# Side-chain replacements in a minibinder for a DUF3006 domain-containing protein

The target was a DUF3006 domain-containing protein.

Target sequence: MEIKVGQYYALESTEEGSTEVNIIKILPNKPNMLDVFVCTETLYIKDGQVCDLYTNDWVKDSIQREATESEIQLFKNTREKMSDLKSYGELVSSE

Starting minibinder sequence: MKLTPELAEELIEELEEMREYVEKNLEDKDYALQIIEFALDALYDIRQKKRAMPSRRVLRNVMWVIRQVAEVIRAELGPGAFKVRDFAQ

Modelled complex:
Amino acid sequence: MEIKVGQYYALESTEEGSTEVNIIKILPNKPNMLDVFVCTETLYIKDGQVCDLYTNDWVKDSIQREATESEIQLFKNTREKMSDLKSYGELVSSE
Amino acid sequence: MKLTPELAEELIEELEEMREYVEKNLEDKDYALQIIEFALDALYDIRQKKRAMPSRRVLRNVMWVIRQVAEVIRAELGPGAFKVRDFAQ
């Protein structure tokens, strides 16, 4: 599966009845970042509840699938809402 | 398998030992050191409680790094040069 900047993908895990999904939007890599990694904006969902939206690097080969349209829409809606509520705080706390 | 604070500390110990070993013993060390730092950064975030409980996928990425570094060491220095802990669940 080819990984493209600006596109959406997912990593998920289901263990002992608990499901985690990370919906990721691929960002441009940092100048010194190894090609085995990918820079992303990640929407972390646990048992259907949005837990966090943050910048996170992943091992590129650990990406499992493309995101669905509903997952992309959830990501975009969440980013818009959090941008309104956390824009200053996110800027101050971000790496 | 769950990524717990106890497991995170064990993984940190392993990765810090691997980092020291790589710095001292590998000629071609840059790749191994960079992927070690990727894994340690994720684990230090857990130790410092910067985020709520991270996804189990983070543990899988850390385990990938440990296996990759072990392979780099084995490829340059031969089998048995560094003994990797068994983190099987």
């Amino acid at each position: 599966m080819e990984i493209k900047v600006g596109q959406y993908y997912a990593l998920e895990s289901t263990e002992e009845g608990s499901t985690e999904v990370n919906i990721i939007k691929i960002l441009p890599n940092k100048p010194n970042m190894l090609d085995v990694f990918v820079c992303t904006e990640t929407l972390y969902i646990k048992d259907g509840q949005v837990c966090d939206l943050y910048t996170n690097d992943w091992v590129k080969d650990s990406i499992q699938r493309e995101a669905t349209e509903s997952e992309i829409q959830l990501f975009k809606n969440t980013r818009e809402k959090m941008s309104d509520l956390k824009s200053y705080g996110e800027l101050v706390s971000s790496e | 398998m769950k990524l717990t604070p106890e497991l995170a500390e064990e993984l940190i110990e392993e990765l810090e030992e691997m980092r020291e070993y790589v710095e001292k013993n590998l000629e071609d060390k840059d790749y191994a050191l960079q992927i070690i730092e990727f894994a340690l950064d994720a684990l230090y975030d857990i130790r410092q409680k910067k985020r709520a409980m991270p996804s189990r996928r983070v543990l899988r990425n850390v385990m990938w790094v440990i296996r990759q570094v072990a392979e780099v060491i084995r490829a340059e220095l031969g089998p048995g040069a560094f003994k990797v802990r068994d983190f099987a669940q």

Every structure and outcome below was computed by prediction, and none was measured in an assay.

## Helix 2, helix 3 and the loop between them

The first candidate carried F38N+R56K, and the predicted result was a large loss of binding. In the starting binder, F38 on helix 2 lay against target F37, D57, W58 and V59. R56 on helix 3 formed salt bridges with target E15 and E20 and hydrogen bonds with S13 and S18. Asparagine lacks the broad nonpolar face of phenylalanine, and lysine offers fewer hydrogen bonds than arginine. Either change could have been responsible, but the candidate could not be placed reliably on the target.

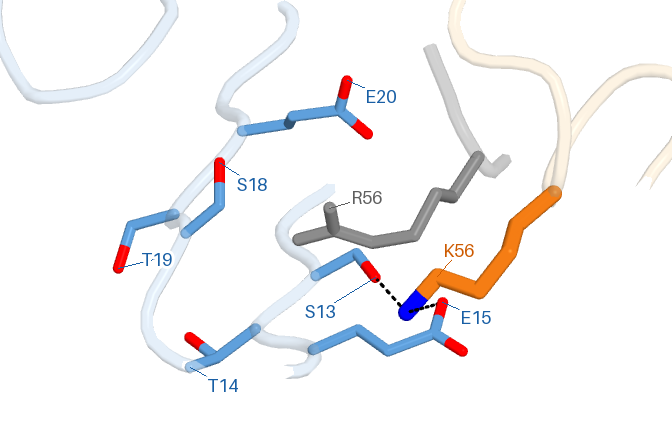
The R56K site, with the old side chain in gray, the new one in orange and target residues, including S13, E15, S18 and E20, in blue. These views use one predicted model apiece and draw its polar contacts as dashes; the text counts only contacts that most of the models share.

For P54S, in the loop before helix 3, predicted affinity fell relative to the parent sequence, which was still the starting design. The proline had only grazed target E20 and Y44, and the candidate gave no dependable complex. Such light contacts did not explain the loss, although the rigid proline ring may have helped to shape the loop.

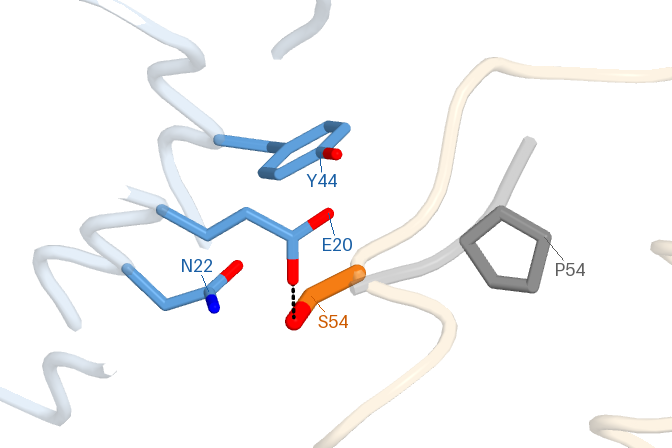
P54S beside target E20, N22 and Y44.

Swapped into the parent sequence, Q34I was predicted to impair binding severely. Binder Q34, on helix 2, had rested against target L34, and its replacement left the binding arrangement uncertain. A neighboring leucine might seem to invite isoleucine, but a side chain branched close to the backbone may have fitted less well than the flexible, polar glutamine.

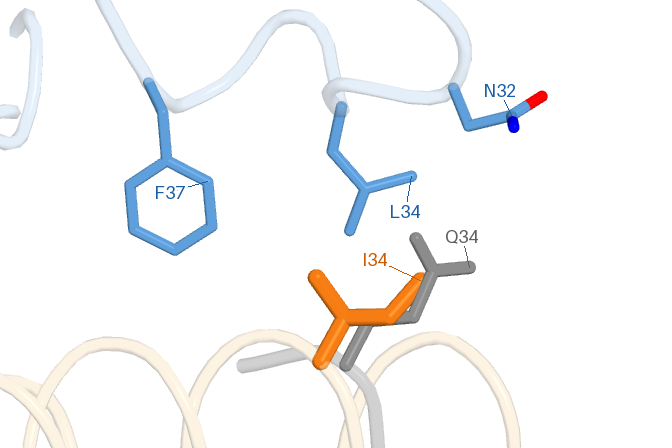
Q34I with target N32, L34 and F37.

The F38L+V58W candidate was expected to bind far less tightly than the parent sequence. Binder F38 had spanned four target residues, and V58 on helix 3 had touched one of them, W58. No trustworthy complex emerged. Leucine may have underfilled the first site, or tryptophan may have crowded the second, and the two effects could not be separated.

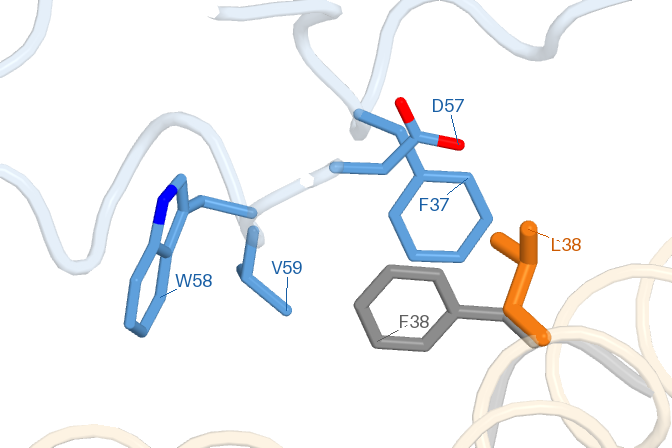
F38L, laid onto the parent's pose, with target F37, D57, W58 and V59.

The computed effect of P54L on affinity was strongly detrimental. The binder's loop proline had made only glancing contact with target E20 and Y44, and the new contacts could not be established. Lost rigidity or added bulk may have disturbed the approach to helix 3.

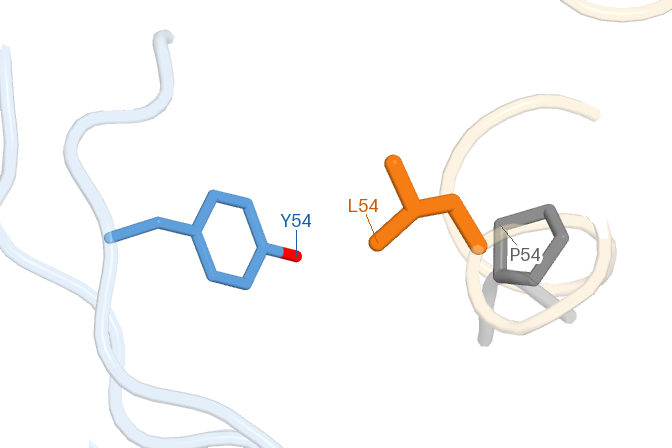
Binder replacement P54L near target Y54.

## The N-terminus and the nonpolar contacts

Relative to the parent sequence, M1K made the modelled interaction neither appreciably stronger nor weaker. At the binder's N-terminus, methionine and lysine alike merely brushed target E15. The added positive charge formed no salt bridge despite the nearby acid, and the replacement was not kept.

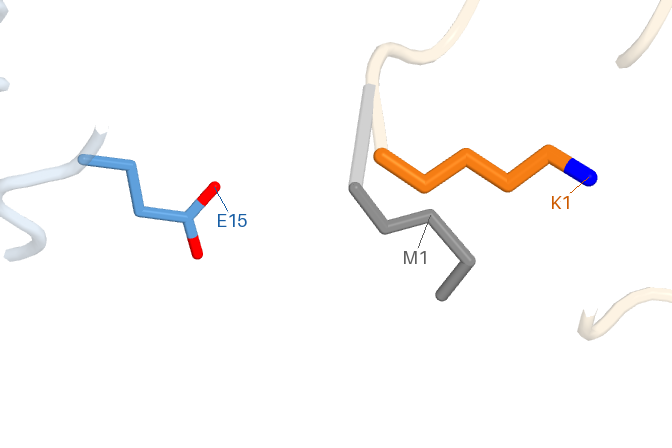
M1K near target E15.

The binding prediction for V58L was essentially no change. Both valine and leucine at this helix 3 position leaned on target W58. The extra carbon found no new partner, which suggested that either aliphatic side chain was sufficient. The parent sequence retained valine.

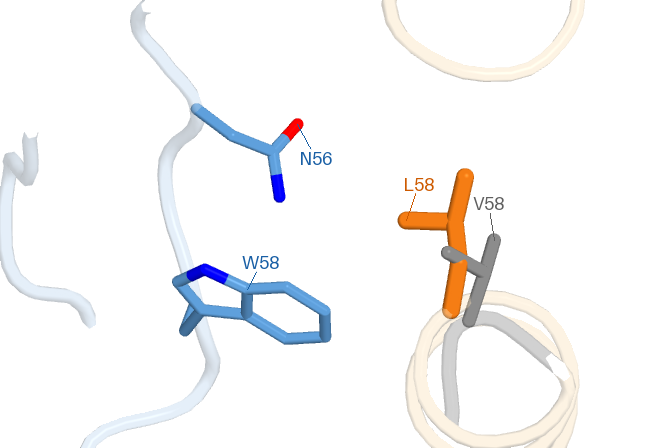
Binder replacement V58L beside target N56 and W58.

For the I35L candidate, predicted affinity rose sharply. Isoleucine on helix 2 had contacted only target F37, whereas leucine reached both L34 and F37. The two side chains are equal in size but branch at different points, so the gain probably came from a better fit to this nonpolar patch, perhaps aided by leucine's greater preference for helices. I35L was carried into the parent sequence.

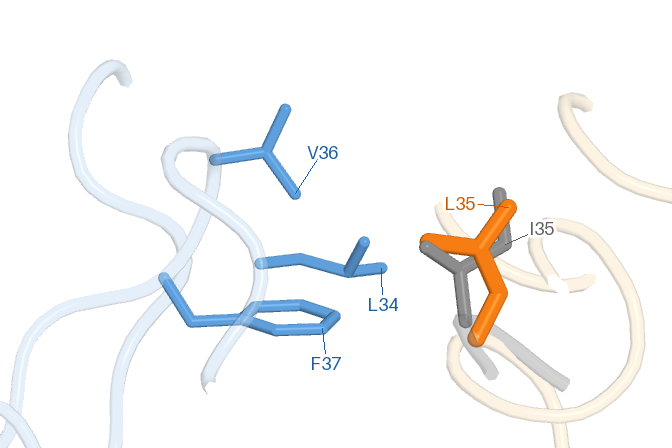
I35L with target L34, V36 and F37.

Introduced into this new parent, R57I greatly boosted predicted binding. The helix 3 arginine had lain against target L11, E12 and W58 without forming a salt bridge. Isoleucine kept those neighbors, added contact with target E20 and made a backbone hydrogen bond to it. A compact nonpolar group plausibly suited the leucine and tryptophan better than a long charged one.

The adjoining loop also changed partners. Binder M53 gained a backbone hydrogen bond to target Y44 and contact with target Y54, and binder P54 settled against target E20. Binder S55 gave up its packing against target E20 and Y44 and its hydrogen bond to N22. R57I was retained alongside I35L.

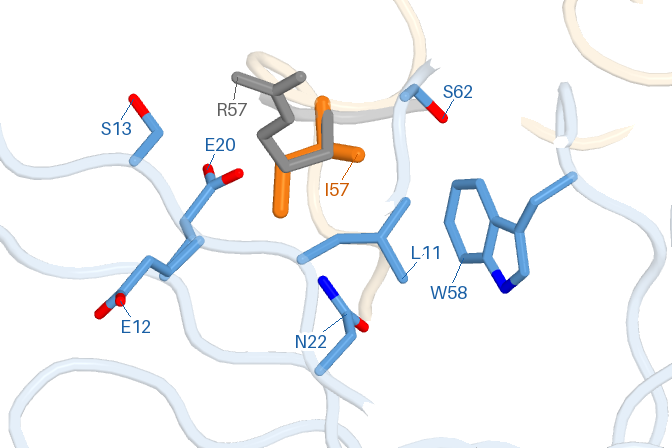
R57I among target residues including L11, E12, E20 and W58.

## The loops and the target's acidic residues

Taken alone, K50S was expected to leave binding about as tight as in the parent sequence. Neither residue at this loop position made a lasting contact with the target. The backbone hydrogen bond from binder I57 to target E20 disappeared at no evident cost, suggesting that it contributed little. The parent kept K50.

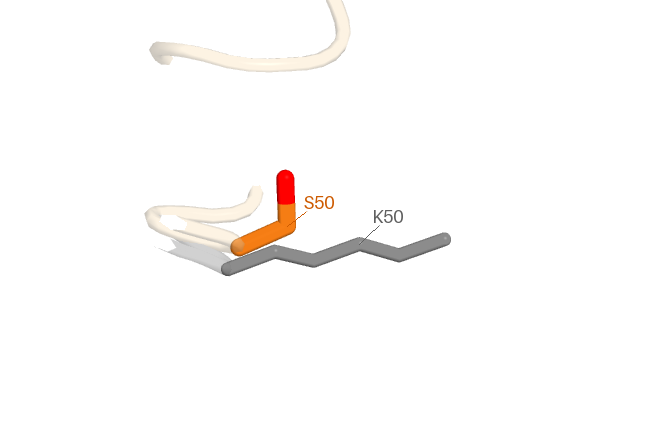
K50S, with no target residue close enough to be drawn.

The predicted effect of P54S+S55K on affinity was beneficial. In the parent sequence, binder P54 by now nestled against target E20, N22, Y44 and W58. Serine stayed against E20 and Y44 and added hydrogen bonds to E20 and N22. At the start of helix 3, K55 preserved the backbone hydrogen bond that S55 had made to target E20. Elsewhere, binder K2 gained a salt bridge with target E16, while M53 and I57 lost their backbone hydrogen bonds to target Y44 and E20, respectively.

P54S alone had lowered predicted affinity in the starting design, so its value appeared to depend on context. The loop's altered seating after R57I, the accompanying lysine, or both may have allowed a small polar residue to work here. Both replacements entered the parent sequence.

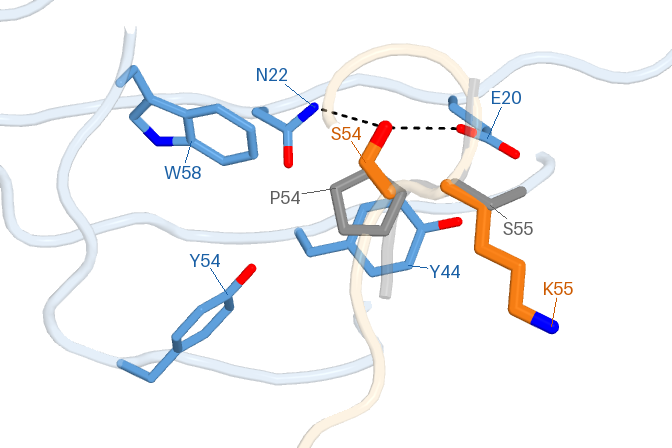
P54S+S55K with target E20, N22, Y44, Y54 and W58.

Compared with that parent, K2E left the computed strength of the interaction about the same. Reversing this charge near the binder's N-terminus removed the salt bridge to target E16, and the glutamate found no stable partner. Binder R56 also lost its salt bridge to target E20. Ion pairs often contribute little when water competes for them, which may have been the case here. K2 was kept.

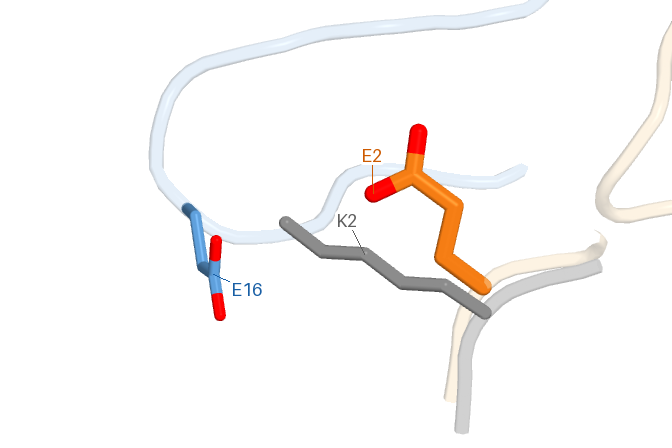
K2E near target E16.

## The surface around target Y44 and the neighboring helix contacts

The prediction for A52T+N61L was a large loss of binding. In the loop, threonine kept alanine's contact with target Y44, reached C51 and formed a backbone hydrogen bond to D52. On helix 3, N61 had hydrogen-bonded to target S62 and the backbone of V59, whereas leucine simply lay against W58 and V59.

Binder Q34 and I57 gained contacts, but L35 lost target L34, R51 lost its salt bridge to target D52, and K55 lost its backbone bond to target E20. Removing the asparagine's hydrogen bonds was a plausible cause of the decline, although neither replacement was tested separately.

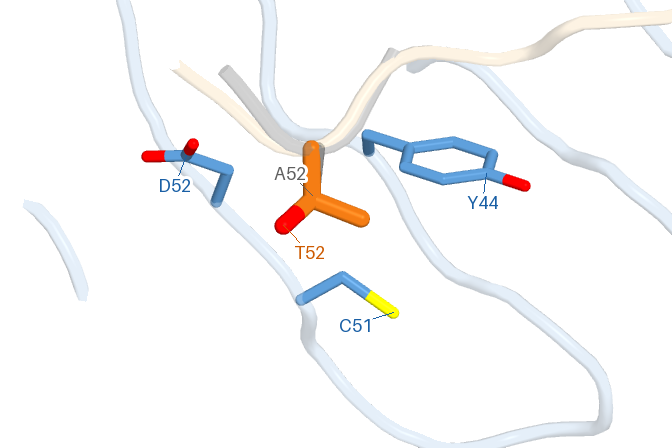
The A52T site with target Y44, C51 and D52.

For A52R+S54W, predicted affinity fell far below that of the parent sequence. Binder A52 had sat against target Y44, but arginine held no consistent contact. Tryptophan only skimmed target E20 and Y44, without serine's hydrogen bonds to E20 and N22, and the backbone bond from binder K55 to target E20 also vanished. One or both large side chains probably kept the loop from lying close to the target.

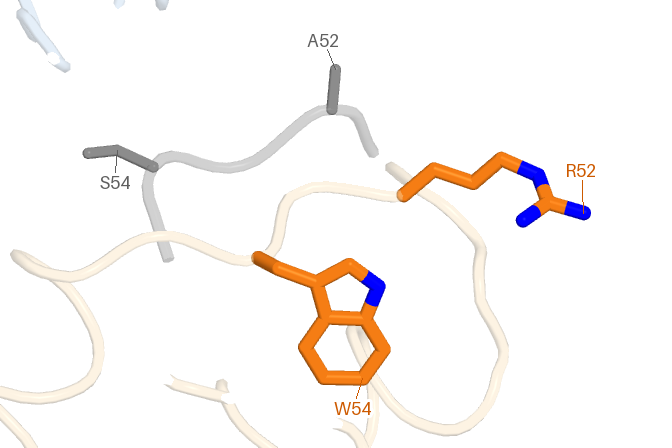
A52R+S54W, with the parent binder laid onto the new pose and no target residue near enough to be drawn.

Placed in the parent sequence, Y31I+S54E was predicted to impair binding greatly. On helix 2, isoleucine maintained the tyrosine's contact with target L34. In the loop, glutamate exchanged serine's contacts for a salt bridge with target K46. Binder A52 and M53 lost their hold on target Y44 and Y54, and K2 lost its salt bridge, although helix 3 gained contacts with target S13. Repulsion between the new glutamate and target E20 may have displaced the loop, but a cost from Y31I could not be excluded.

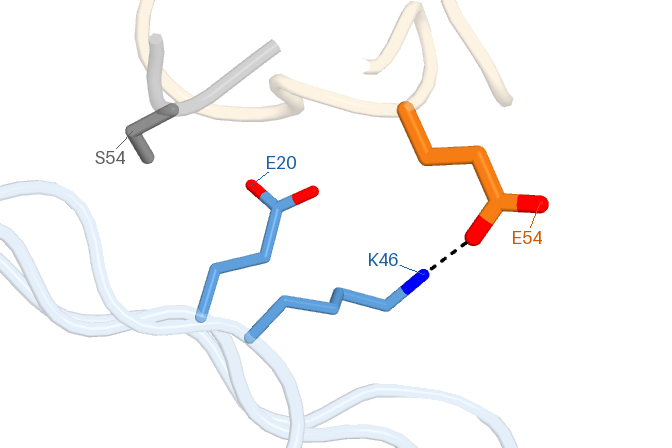
S54E with target E20 and K46, the parent binder laid onto the new pose.

The S54R+K55M candidate was expected to bind much less tightly than the parent sequence. Arginine scarcely reached target E20, despite their opposite charges, and serine's hydrogen bonds were gone. Methionine lay against target N22, Y44 and W58 but lacked the backbone bond to E20. The contacts of binder R56 were rearranged, and the K2 salt bridge was lost. The result was consistent with a need for a small residue at binder position 54, though K55M may also have contributed.

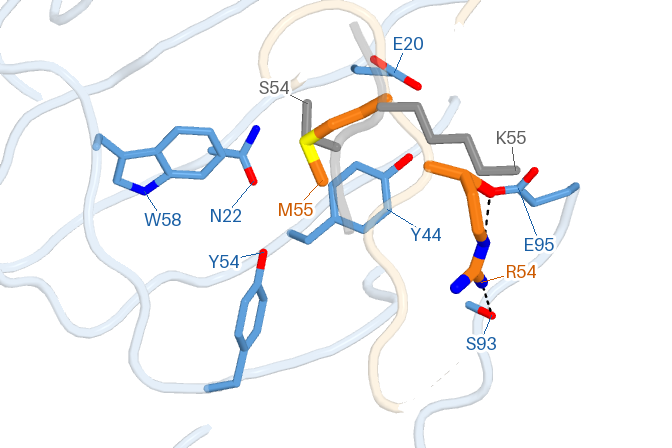
S54R+K55M with target residues including E20, N22, Y44 and W58, the parent binder laid onto the new pose.

## The interface as a whole

The best design overall carried I35L+P54S+S55K+R57I. Its interface was modelled with confidence, and it was predicted to bind far better than the starting design.

Final sequence: MKLTPELAEELIEELEEMREYVEKNLEDKDYALQLIEFALDALYDIRQKKRAMSKRIVLRNVMWVIRQVAEVIRAELGPGAFKVRDFAQ

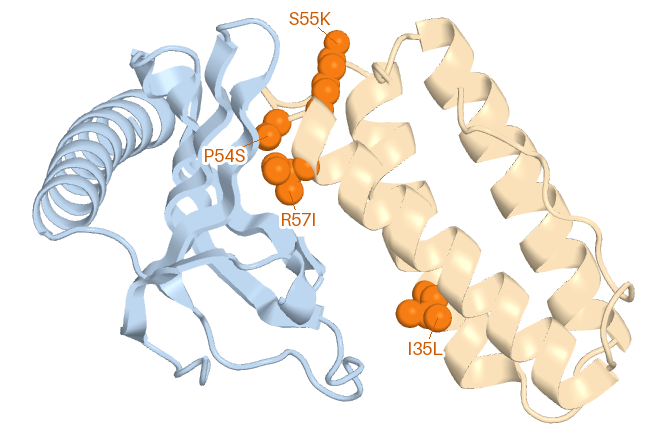
The whole final complex, with the target in pale blue, the binder in pale orange and the side chains that differ from the start as orange spheres.

The predictions favored a binder that covered the target's nonpolar surface with well-fitted side chains from two helices. The clearest preferences were leucine at binder position 35, against target L34 and F37, and isoleucine at 57, against target L11 and W58. Binder Y31, Q34, F38 and W64 completed this face, together with valine or leucine at 58.

Beside it, the favored design offered hydrogen-bonding groups: R56 for target E15, S18 and E20, and N61 for target V59 and S62. Its loop lay close to target E20, N22 and Y44, with a small alanine at 52 and a serine at 54, the latter favored only in a design that also held K55, I57 and L35. Charge changes at binder positions 1, 2 and 50 made little predicted difference.

The predictions argued against isoleucine at binder position 34 and against leucine, tryptophan, glutamate or arginine at 54. They also counseled caution in replacing binder F38, R56 or N61. Apart from Q34I and P54L, however, these warnings rested on paired replacements, in which either member could have caused the loss.